Sequence changes in a nanobody modelled against a DUF6916 family protein

The target was a DUF6916 family protein from Agrobacterium, and the sequence used may be a single domain of it. The binder was a nanobody of 119 residues. Structures and outcomes alike were computed from modelled complexes of the two chains; nothing was measured, and whether any of these designs really binds is unknown.

The target sequence was: MTLDIATIRASLLQPYVGELFQMVHSPDLAIAVQLKRCSEFPEGKMQGTPRTPFSLEFEAEDETVPPFQWGDFSFFHPDVPAIGPVHVSRILNPTAPTRALFQVVFC

The starting nanobody was: QVKLQESGGGLVQPGESLTLSCAVSVRGYDLLILGWYRQAPGKQREMVASIPEGGMANYLDSVKGRFTVSRDNTKNTVKLQMNSLKPEDTAIYYCNALASRNGDYDYYWGQGTQVTVSS

A model of the two together, with the target as the first chain:
């Protein structure tokens, strides 16, 4: 089961902050990640849009991940419908510099 | 379809070891990720270990160095070696597969096997 990317909301994911997801590009590229933050940005909402923009930040569970800066991934958790494929960007992780941090934005 | 059968659970004392085994019967699906989840009474289910088809195993922080997951793609089995068991490891352990058919992904579960570590 896959969520509709156009209608997904931060409130669906907020209960799962702290939980592990599988971030999957292909059978050969699957990374266990922890959902660290689910943040809304109400000031970025356009008039008449159905959704407050939000972001998800996922931290890699393993300190060693393949070298990439961005890509398309799907996110899986047993109690959440699959999310993706969505654009994922690797960002700076100042609180855990040895662990990759990945960001997904929903506008 | 995808069916999973766990074995190897039981009652042990702290510091002892157990090996859980899971036989996976699959038809028409690709097994992307195999693994183990656990659920203790009154707690949410949590991932203990996962192992992708072609990648490195992943572990819950509290079991790293004590538990080892492995998979045998010829026999379609996944095992969880649990060493240095602690009372907080007491839970029902579920074998789990993330599997794909025609680009669709879903999770499949075994019935669970009880692991009890008594003090």
């Amino acid at each position: 089961m896959t969520l509709d990317i156009a209608t997904i909301r931060a409130s669906l994911l907020q209960p799962y902050v702290g939980e592990l997801f599988q971030m999957v590009h292909s059978p050969d590229l699957a990374i266990a990640v922890q959902l660290k933050r689910c943040s809304e940005f109400p000031e970025g909402k356009m008039q008449g849009t159905p959704r407050t923009p939000f972001s998800l930040e996922f931290e890699a569970e393993d300190e060693t991940v393949p070298p990439f800066q961005w890509g398309d991934f799907s996110f899986f958790h047993p109690d959440v419908p699959a999310i993706g494929p969505v654009h994922v960007s690797r960002i700076l992780n100042p609180t855990a510099p040895t662990r990759a941090l990945f960001q997904v934005v929903f506008c | 379809q995808v069916k999973l059968q766990e074995s190897g659970g039981g009652l042990v004392q702290p510091g002892e070891s157990l090996t859980l085994s899971c036989a996976v019967s699959v038809r028409g699906y690709d097994l992307l990720i195999l693994g183990w989840y656990r659920q203790a009474p009154g707690k949410q289910r949590e991932m203990v270990a996962s192992i992708p088809e072609g990648g490195m195993a992943n572990y819950l922080d509290s079991v790293k160095g004590r538990f080892t997951v492995s998979r045998d793609n010829t026999k379609n089995t996944v095992k969880l070696q649990m060493n240095s068991l602690k009372p907080e490891d007491t839970a029902i352990y579920y074998c789990n597969a993330l599997a794909s058919r025609n680009g669709d992904y879903d999770y499949y579960w075994g019935q669970g096997t009880q692991v009890t570590v008594s003090s």

In the starting model, the nanobody lay across a face of the target built from strand residues (among them L20, Q22, L29 to A32 and F76) and neighboring loops (including P27, D28, P66 and H77 to D79). From the binder's CDR1, L32 rested against the target's P27, and I33 against Q22 and A30. From CDR2, S50 hydrogen-bonded to Q22 and N58 sat against A32. From CDR3, L98, Y105 and Y107 gathered around F76, with Y107 also reaching H77 and P78. The binder's framework contributed too: Y37 and W109 covered P78, M47 covered L20, and R45 formed a salt bridge with D79. Two framework residues lay near target residues of like charge, D61 near E61 and K64 near R99. Below, each candidate is compared with the parent, meaning the best design up to that point, and a candidate's mutations were kept only if it replaced the parent.

1. Candidate 1 carried two mutations, E53->S in CDR2 and S100->T in CDR3. In the parent, E53 only grazed the target's P27, and S100 had no lasting contact with the target. The pair was predicted to be neutral, and the parent was retained. S53 still only grazed P27, and T100 remained without a steady partner. Neither residue was doing much at the interface, which probably explains why exchanging them mattered so little.

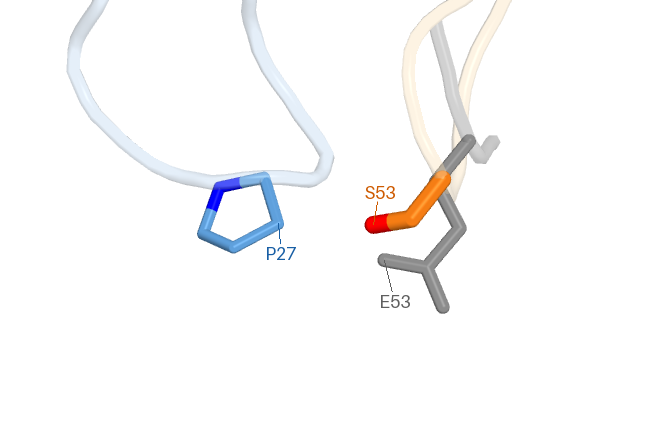
Close-up of E53->S, with the old side chain in gray, the new one in orange and the target's P27 in blue. Here and below, any dashes link polar atoms that lie close in one sampled model; only those that persist from model to model count as bonds in the text.

2. Candidate 2 carried S100->T alone. This swaps one small hydroxyl side chain for a slightly larger one, at a CDR3 position with no steady target contact. Predicted affinity was essentially unchanged, and the parent stayed as it was. T100 found no partner on the target. Elsewhere, the side chain of N58 gained a hydrogen bond to the backbone of the target's A32, but this brought no predicted advantage. With S100->T neutral by itself, E53->S in candidate 1 probably had little effect either.

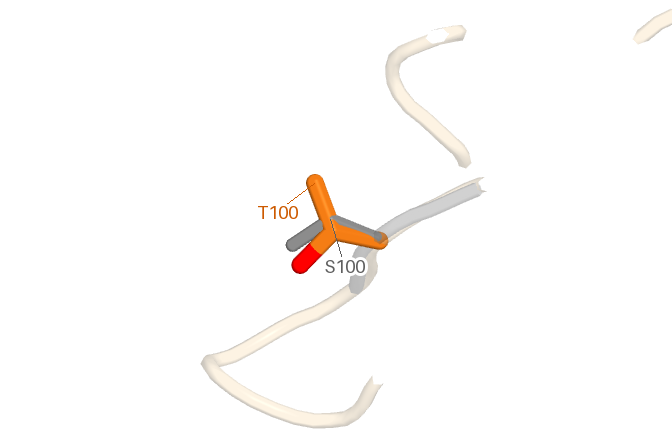
Close-up of S100->T, with no target residue close enough to be drawn.

3. Candidate 3 carried P52->A in CDR2. P52 had made only marginal contact with the target's A30. The candidate outperformed the parent in silico by a large margin and became the new parent, so A52 was carried forward. A52 itself still touched the target only lightly, at P27 and A30. The larger changes were in its neighbors: G54 now formed a backbone-to-backbone hydrogen bond with P27, and M56 settled against L29 and A30. Proline restricts the backbone and alanine does not, so the mutation may have let this loop fit the target more closely.

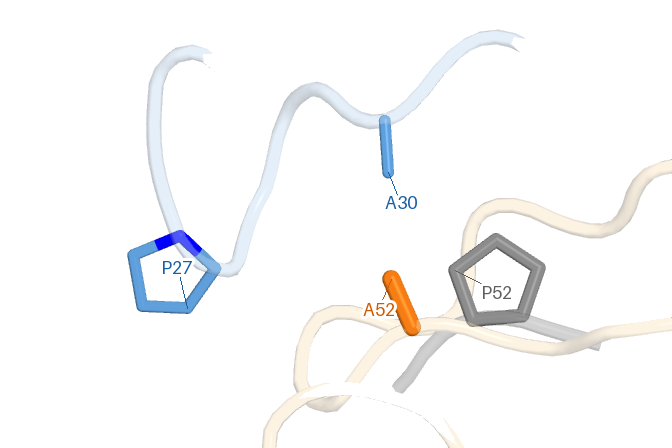
Close-up of P52->A, with the target's P27 and A30.

4. Candidate 4 combined Y59->R in CDR2 with Y107->D in CDR3. Y59 had only brushed the target's E61, whereas Y107 had lain against F76, H77 and P78. Together the mutations were predicted to be beneficial, a plain gain though not described as a large one, and both were carried into the new parent. R59 still only brushed E61, and D107 kept contact with P78 alone. The positive charge of R59 near the negative E61 is one plausible contribution, but the two mutations were not separated here, so neither can be given the credit.

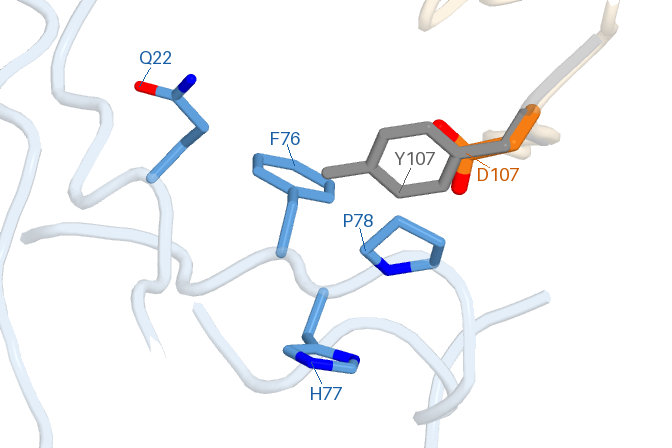
Close-up of Y107->D, with the target's Q22, F76, H77 and P78.

5. Candidate 5 combined R59->G in CDR2 with Y105->E in CDR3. R59 had light contact with the target's E61. Y105 did more: its backbone hydrogen-bonded to the backbone of M1, and its side chain lay against F76. The candidate underperformed the parent in silico by a wide margin, and the parent was kept. The model gave no reliable placement for the binder, so no new contacts can be read. Glutamate offers a charge where an aromatic ring had met F76, which may have contributed, although the loss of R59 cannot be excluded.

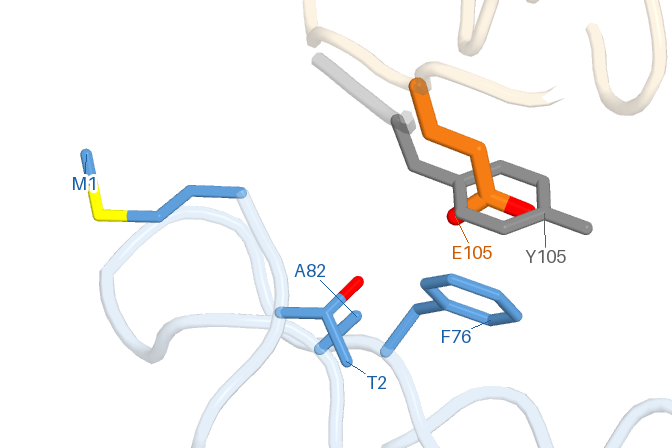
Close-up of Y105->E, laid onto the earlier design's pose, with the target's M1, T2, F76 and A82.

6. Candidate 6 carried M56->F in CDR2. In the parent, M56 lay in a nonpolar area of the target formed by L29, A30 and P66. The mutation was predicted to be strongly deleterious, and M56 stayed in the parent. No trustworthy arrangement emerged for F56. Both side chains are hydrophobic, so greasiness alone was evidently not enough; the bulkier, more rigid ring of phenylalanine may not suit a space that flexible methionine could fill.

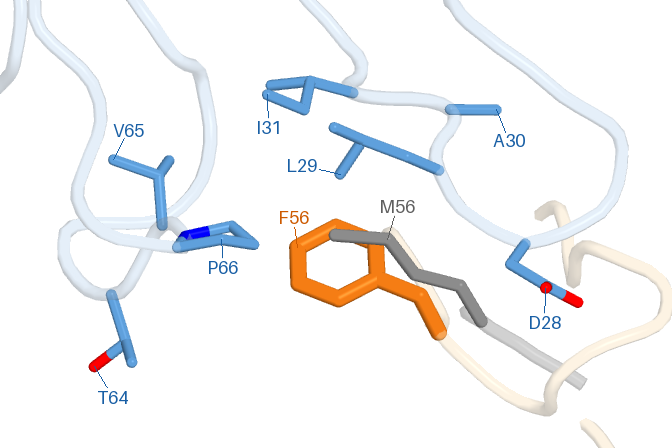
Close-up of M56->F, with the target's D28, L29, A30, I31, T64, V65 and P66.

7. Candidate 7 carried G54->M in CDR2. G54 had no side chain to offer, but its backbone hydrogen-bonded to the backbone of the target's P27. Predicted affinity decreased sharply, and the parent was unchanged. M54 lay against D28, and the backbone bond to P27 was now made by E53 instead. The binder's I33 gained contact with A30 and M47 with A32, while D107 lost P78. The added contacts did not compensate; a long side chain probably disturbed a tight spot that glycine had fitted.

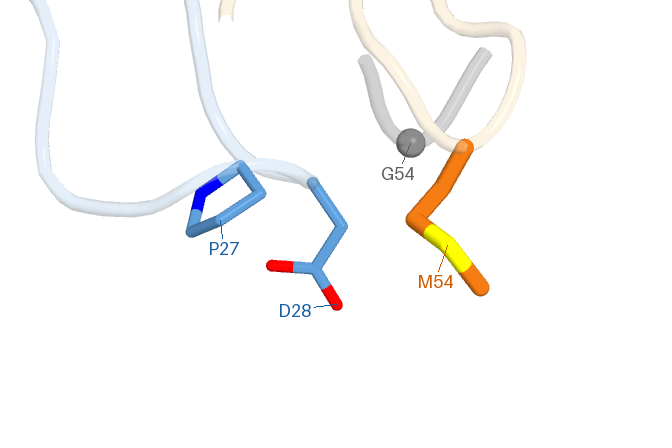
Close-up of G54->M, with the target's P27 and D28.

8. Candidate 8 combined I33->H in CDR1 with G103->Q in CDR3. I33 had rested against the target's Q22, while G103 had no steady contact. The pair was expected to hurt binding badly, and neither mutation was kept. The modelled binder moved to a different place on the target, where the side chain of H33 hydrogen-bonded to the backbone of L12 and lay against L12 and P15, and Q103 skimmed M1 and T7. Replacing a hydrophobic side chain with a polar one may have weakened the original placement, but the two mutations cannot be told apart.

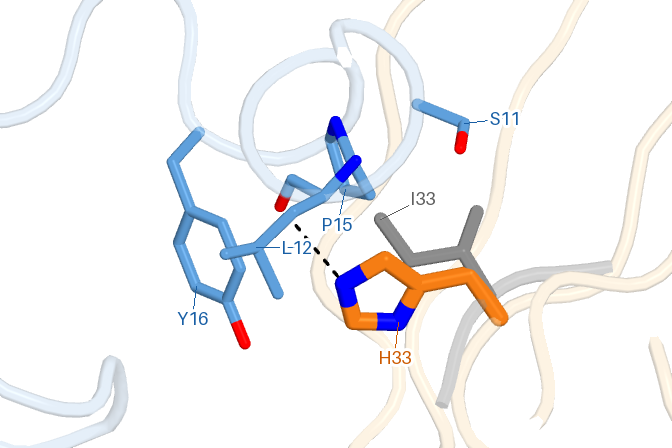
Close-up of I33->H, with the old binder laid onto the new pose and the target's S11, L12, P15 and Y16.

9. Candidate 9 carried M56->V in CDR2, again replacing the side chain that covered the target's L29, A30 and P66. In silico it fell far short of the parent, which kept M56. The binding arrangement could not be modelled with any certainty, so contacts for V56 are unknown. Valine is hydrophobic but shorter than methionine, and it probably could not reach across the same three residues.

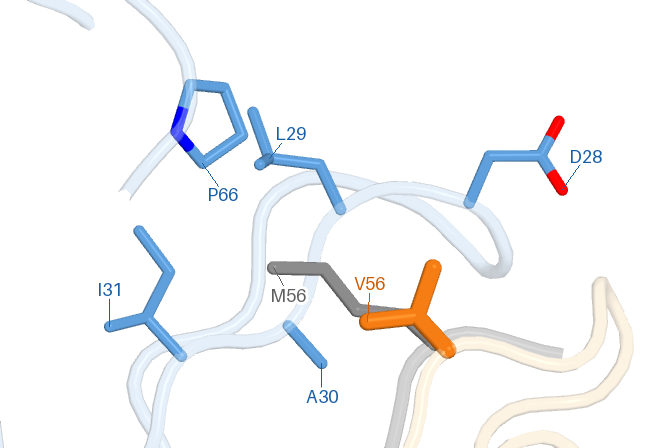
Close-up of M56->V, with the target's D28, L29, A30, I31 and P66.

10. Candidate 10 carried Y105->V in CDR3. Y105 had placed its ring against the target's F76 and hydrogen-bonded, backbone to backbone, with M1. This single mutation was predicted to be severely deleterious, and Y105 remained. The model did not settle on a dependable pose. Valine also has a backbone, so the more likely loss is the large aromatic side chain facing F76.

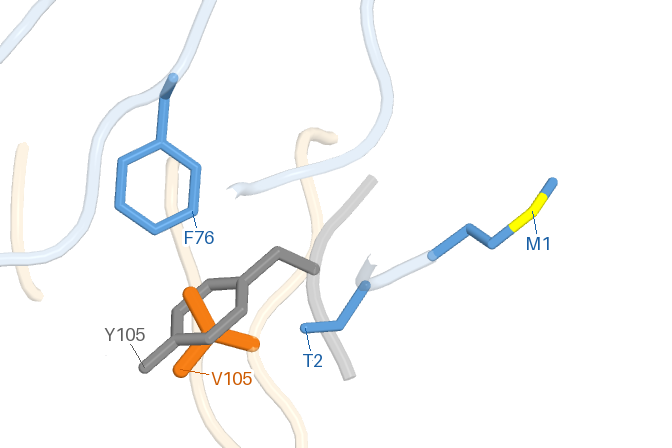
Close-up of Y105->V, with the target's M1, T2 and F76.

11. Candidate 11 combined E53->D in CDR2 with Y105->L in CDR3. E53 had only light contact with the target's P27, whereas Y105 held its place through M1 and F76. The pair was expected to hurt strongly, and the parent went forward without either change. No dependable contacts could be assigned to D53 or L105. Leucine is hydrophobic but not aromatic, so the missing ring is again a reasonable suspect, though E53->D was not tested by itself.

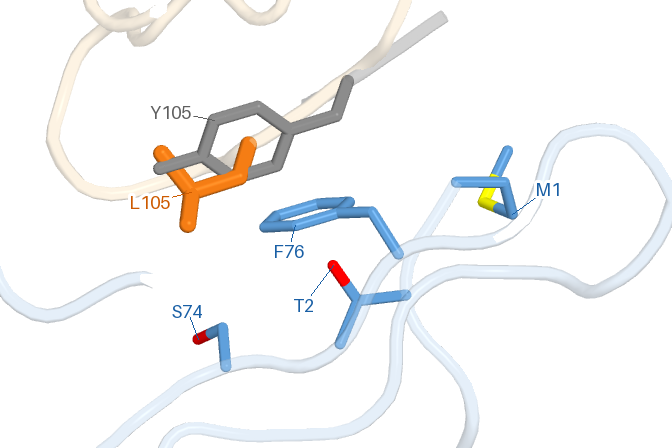
Close-up of Y105->L, with the target's M1, T2, S74 and F76.

12. Candidate 12 carried G54->A in CDR2, adding a single methyl group where the binder's backbone met that of the target's P27. Small as the change was, the candidate underperformed the parent by a large margin in silico, and G54 was retained. How the variant would sit on the target was left unresolved. Since even this smallest of side chains was poorly tolerated, the likely problem is a lack of room, or a loss of the backbone freedom that glycine alone provides.

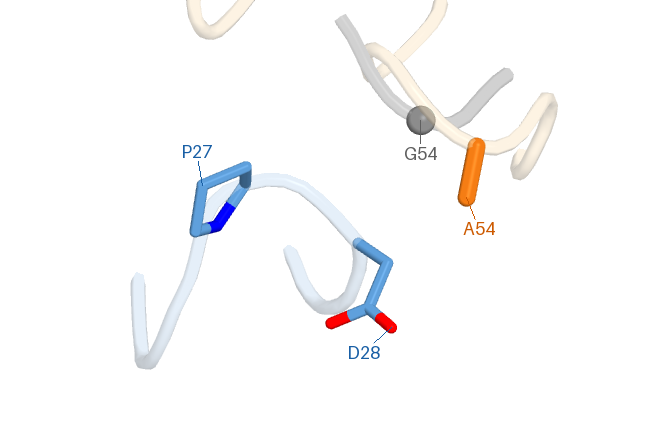
Close-up of G54->A, with the target's P27 and D28.

13. Candidate 13 combined A52->S with G54->A, both in CDR2. A52 had touched the target's P27 and A30 lightly, and G54 had supplied the backbone hydrogen bond to P27. Predicted affinity decreased greatly, leaving the parent in place. Again the complex had no reliable model. G54->A had been just as poorly ranked by itself, so it could account for the whole result, and the effect of S52 stays open.

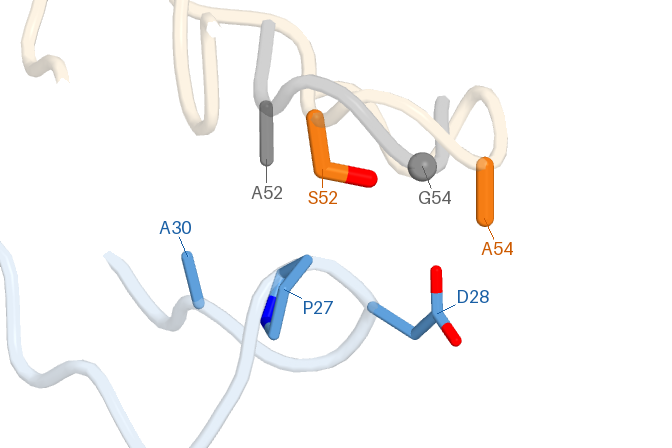
Close-up of A52->S and G54->A, with the target's P27, D28 and A30.

14. Candidate 14 combined M56->S in CDR2 with G103->D in CDR3. M56 had covered the target's L29, A30 and P66; G103 had no settled contact. The pair was predicted to be highly deleterious, and the parent was not altered. The new side chains could not be placed with confidence. Serine is small and polar, a poor replacement for methionine against nonpolar neighbors, but a share of the loss may belong to D103.

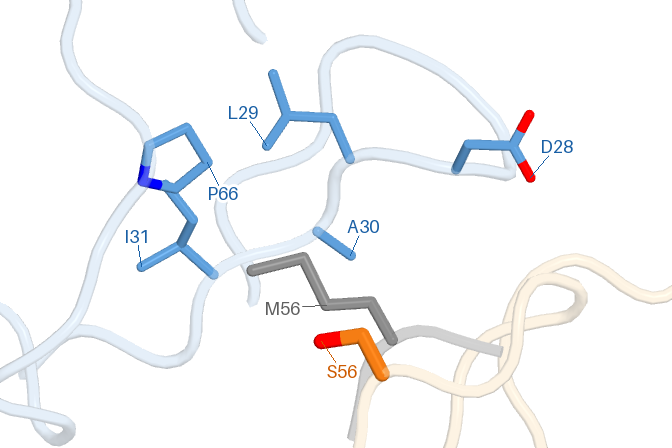
Close-up of M56->S, with the target's D28, L29, A30, I31 and P66.

15. Candidate 15 combined G103->L and Y105->F, both in CDR3. G103 had made no steady contact, while Y105 had engaged the target's M1 and F76. The candidate ranked far below the parent in silico, so both original residues stayed. No believable pose was available to show why. Phenylalanine keeps the aromatic ring and loses only the hydroxyl group, so either that hydroxyl matters or the bulk of L103 disturbed the loop; the contacts cannot decide between them.

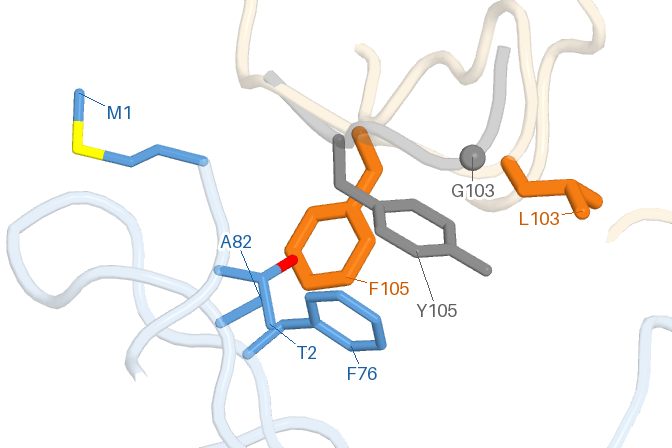
Close-up of G103->L and Y105->F, laid onto the earlier design's pose, with the target's M1, T2, F76 and A82.

16. Candidate 16 combined I33->G in CDR1 with N58->T in CDR2. I33 had rested against the target's Q22. The side chain of N58 had hydrogen-bonded to the backbone of A30 and A32 and lain against I31 and A32. Together the changes were expected to hurt severely, and the parent kept I33 and N58. The model offered no firm contacts for either new residue. Glycine removes the whole hydrophobic side chain at position 33, and threonine lacks the amide of asparagine; either loss, or both, could be responsible.

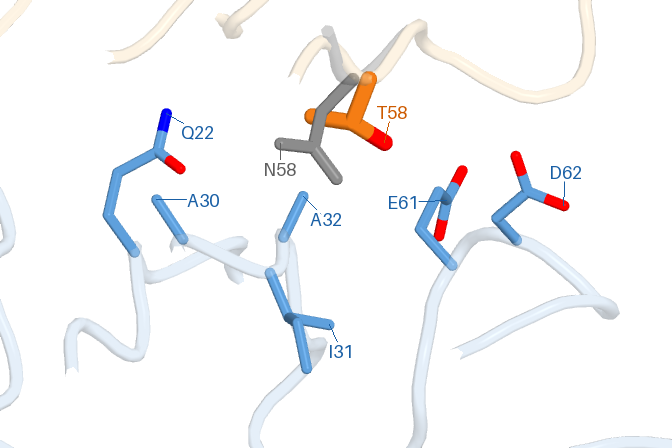
Close-up of N58->T, laid onto the earlier design's pose, with the target's Q22, A30, I31, A32, E61 and D62.

17. Candidate 17 combined G54->L with N58->D, both in CDR2. G54 had bonded through its backbone to the target's P27, and N58 through its side chain to the backbone of A30 and A32. The candidate was predicted to be much worse than the parent, which stood unchanged. The pose was too uncertain to interpret. Other side chains at position 54 had already fared badly, so L54 is a likely cause, while D58, which brings a negative charge near the target's E61 and D62, may have added to it.

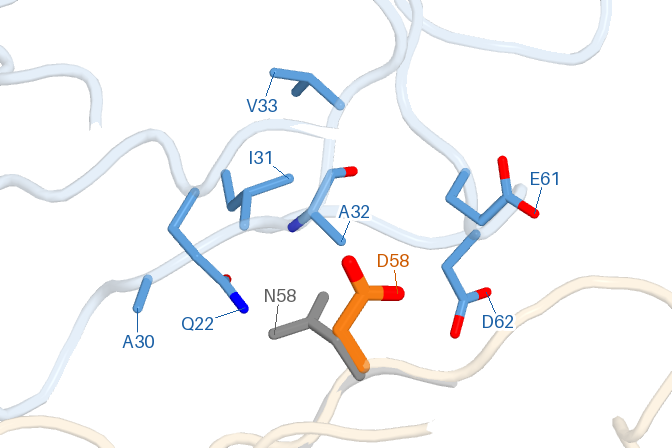
Close-up of N58->D, laid onto the earlier design's pose, with the target's Q22, A30, I31, A32, V33, E61 and D62.

18. Candidate 18 carried A52->Q in CDR2. A52 was in light contact with the target's P27 and A30. Predicted affinity dropped heavily, and A52 was kept. No clear placement of Q52 could be obtained. Glutamine is longer and polar, and at a spot where alanine lay so close to the target, its extra size was probably hard to accommodate.

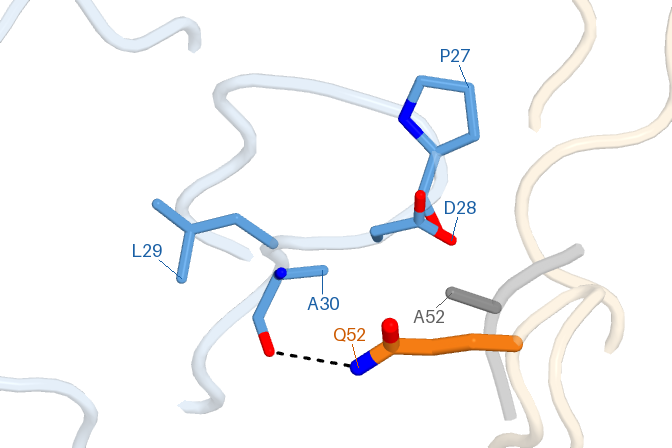
Close-up of A52->Q, with the target's P27, D28, L29 and A30.

19. Candidate 19 carried D107->I in CDR3. D107 had rested against the target's P78. The mutation was predicted to be deleterious, a plain loss rather than a drastic one, and D107 stayed in the parent. I107 had only slight contact with H77 and P78, while I33 gained contact with A30. A branched hydrophobic side chain thus held P78 less well than aspartate did, though the contacts do not fully explain the ranking.

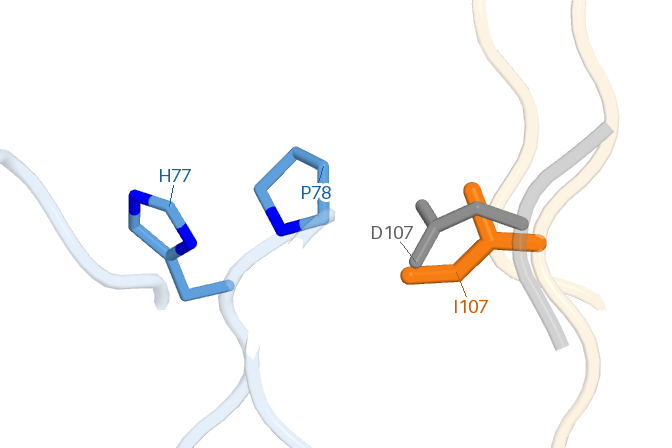
Close-up of D107->I, with the target's H77 and P78.

The best design overall was therefore the one reached with candidate 4. It differs from the starting nanobody by P52->A, Y59->R and Y107->D, and it was predicted to be far better than that start.

The final nanobody was: QVKLQESGGGLVQPGESLTLSCAVSVRGYDLLILGWYRQAPGKQREMVASIAEGGMANRLDSVKGRFTVSRDNTKNTVKLQMNSLKPEDTAIYYCNALASRNGDYDDYWGQGTQVTVSS

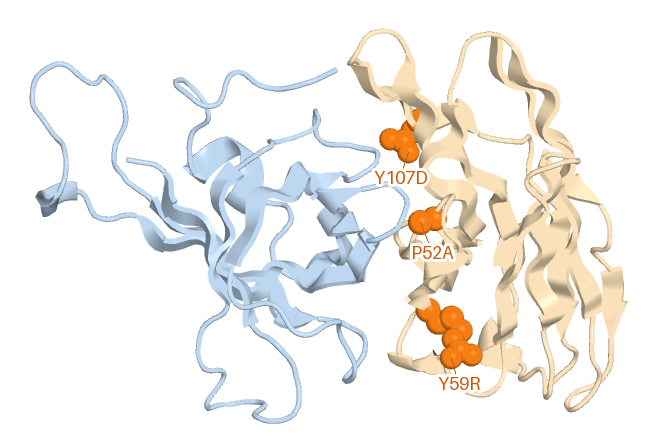
The whole final complex, with the target in pale blue, the binder in pale orange and the side chains that differ from the start as orange spheres.

In its model, the binder's D61 formed a salt bridge with the target's R99, and K64 formed one with D62, although D61 still lay close to the like-charged E61. The contacts of L32, Y37, R45, M47, S50, L98 and W109 matched those of the start; these positions were never varied, so their importance is inferred from the model alone.

Taken together, the predictions favored a binder whose CDR2 lies close along the target's P27 to A32. Position 54 called for glycine: alanine and methionine each failed there alone, and leucine failed in a pair. Position 52 favored small, unrestrictive alanine over proline or glutamine, with serine unresolved. Position 56 favored methionine, long, flexible and hydrophobic, against L29, A30 and P66; phenylalanine and valine were both poor substitutes. Asparagine at 58 suited the exposed backbone of A30 and A32, and isoleucine at 33 suited the surface near Q22, but both were replaced only in pairs, so these preferences are less certain.

In CDR3, tyrosine at 105 was favored beside M1 and F76. Valine failed alone, while glutamate, leucine and phenylalanine failed only in company. Aspartate at 107 was preferred to isoleucine next to P78; its advantage over tyrosine was seen only together with Y59->R, so the value of arginine at 59 is likewise unsettled. Positions 53 and 100 tolerated the small changes E53->S and S100->T, and were unpromising places to seek gains. The predictions advised most strongly against adding any side chain at 54, enlarging 52, or exchanging the methionine at 56 or the tyrosine at 105.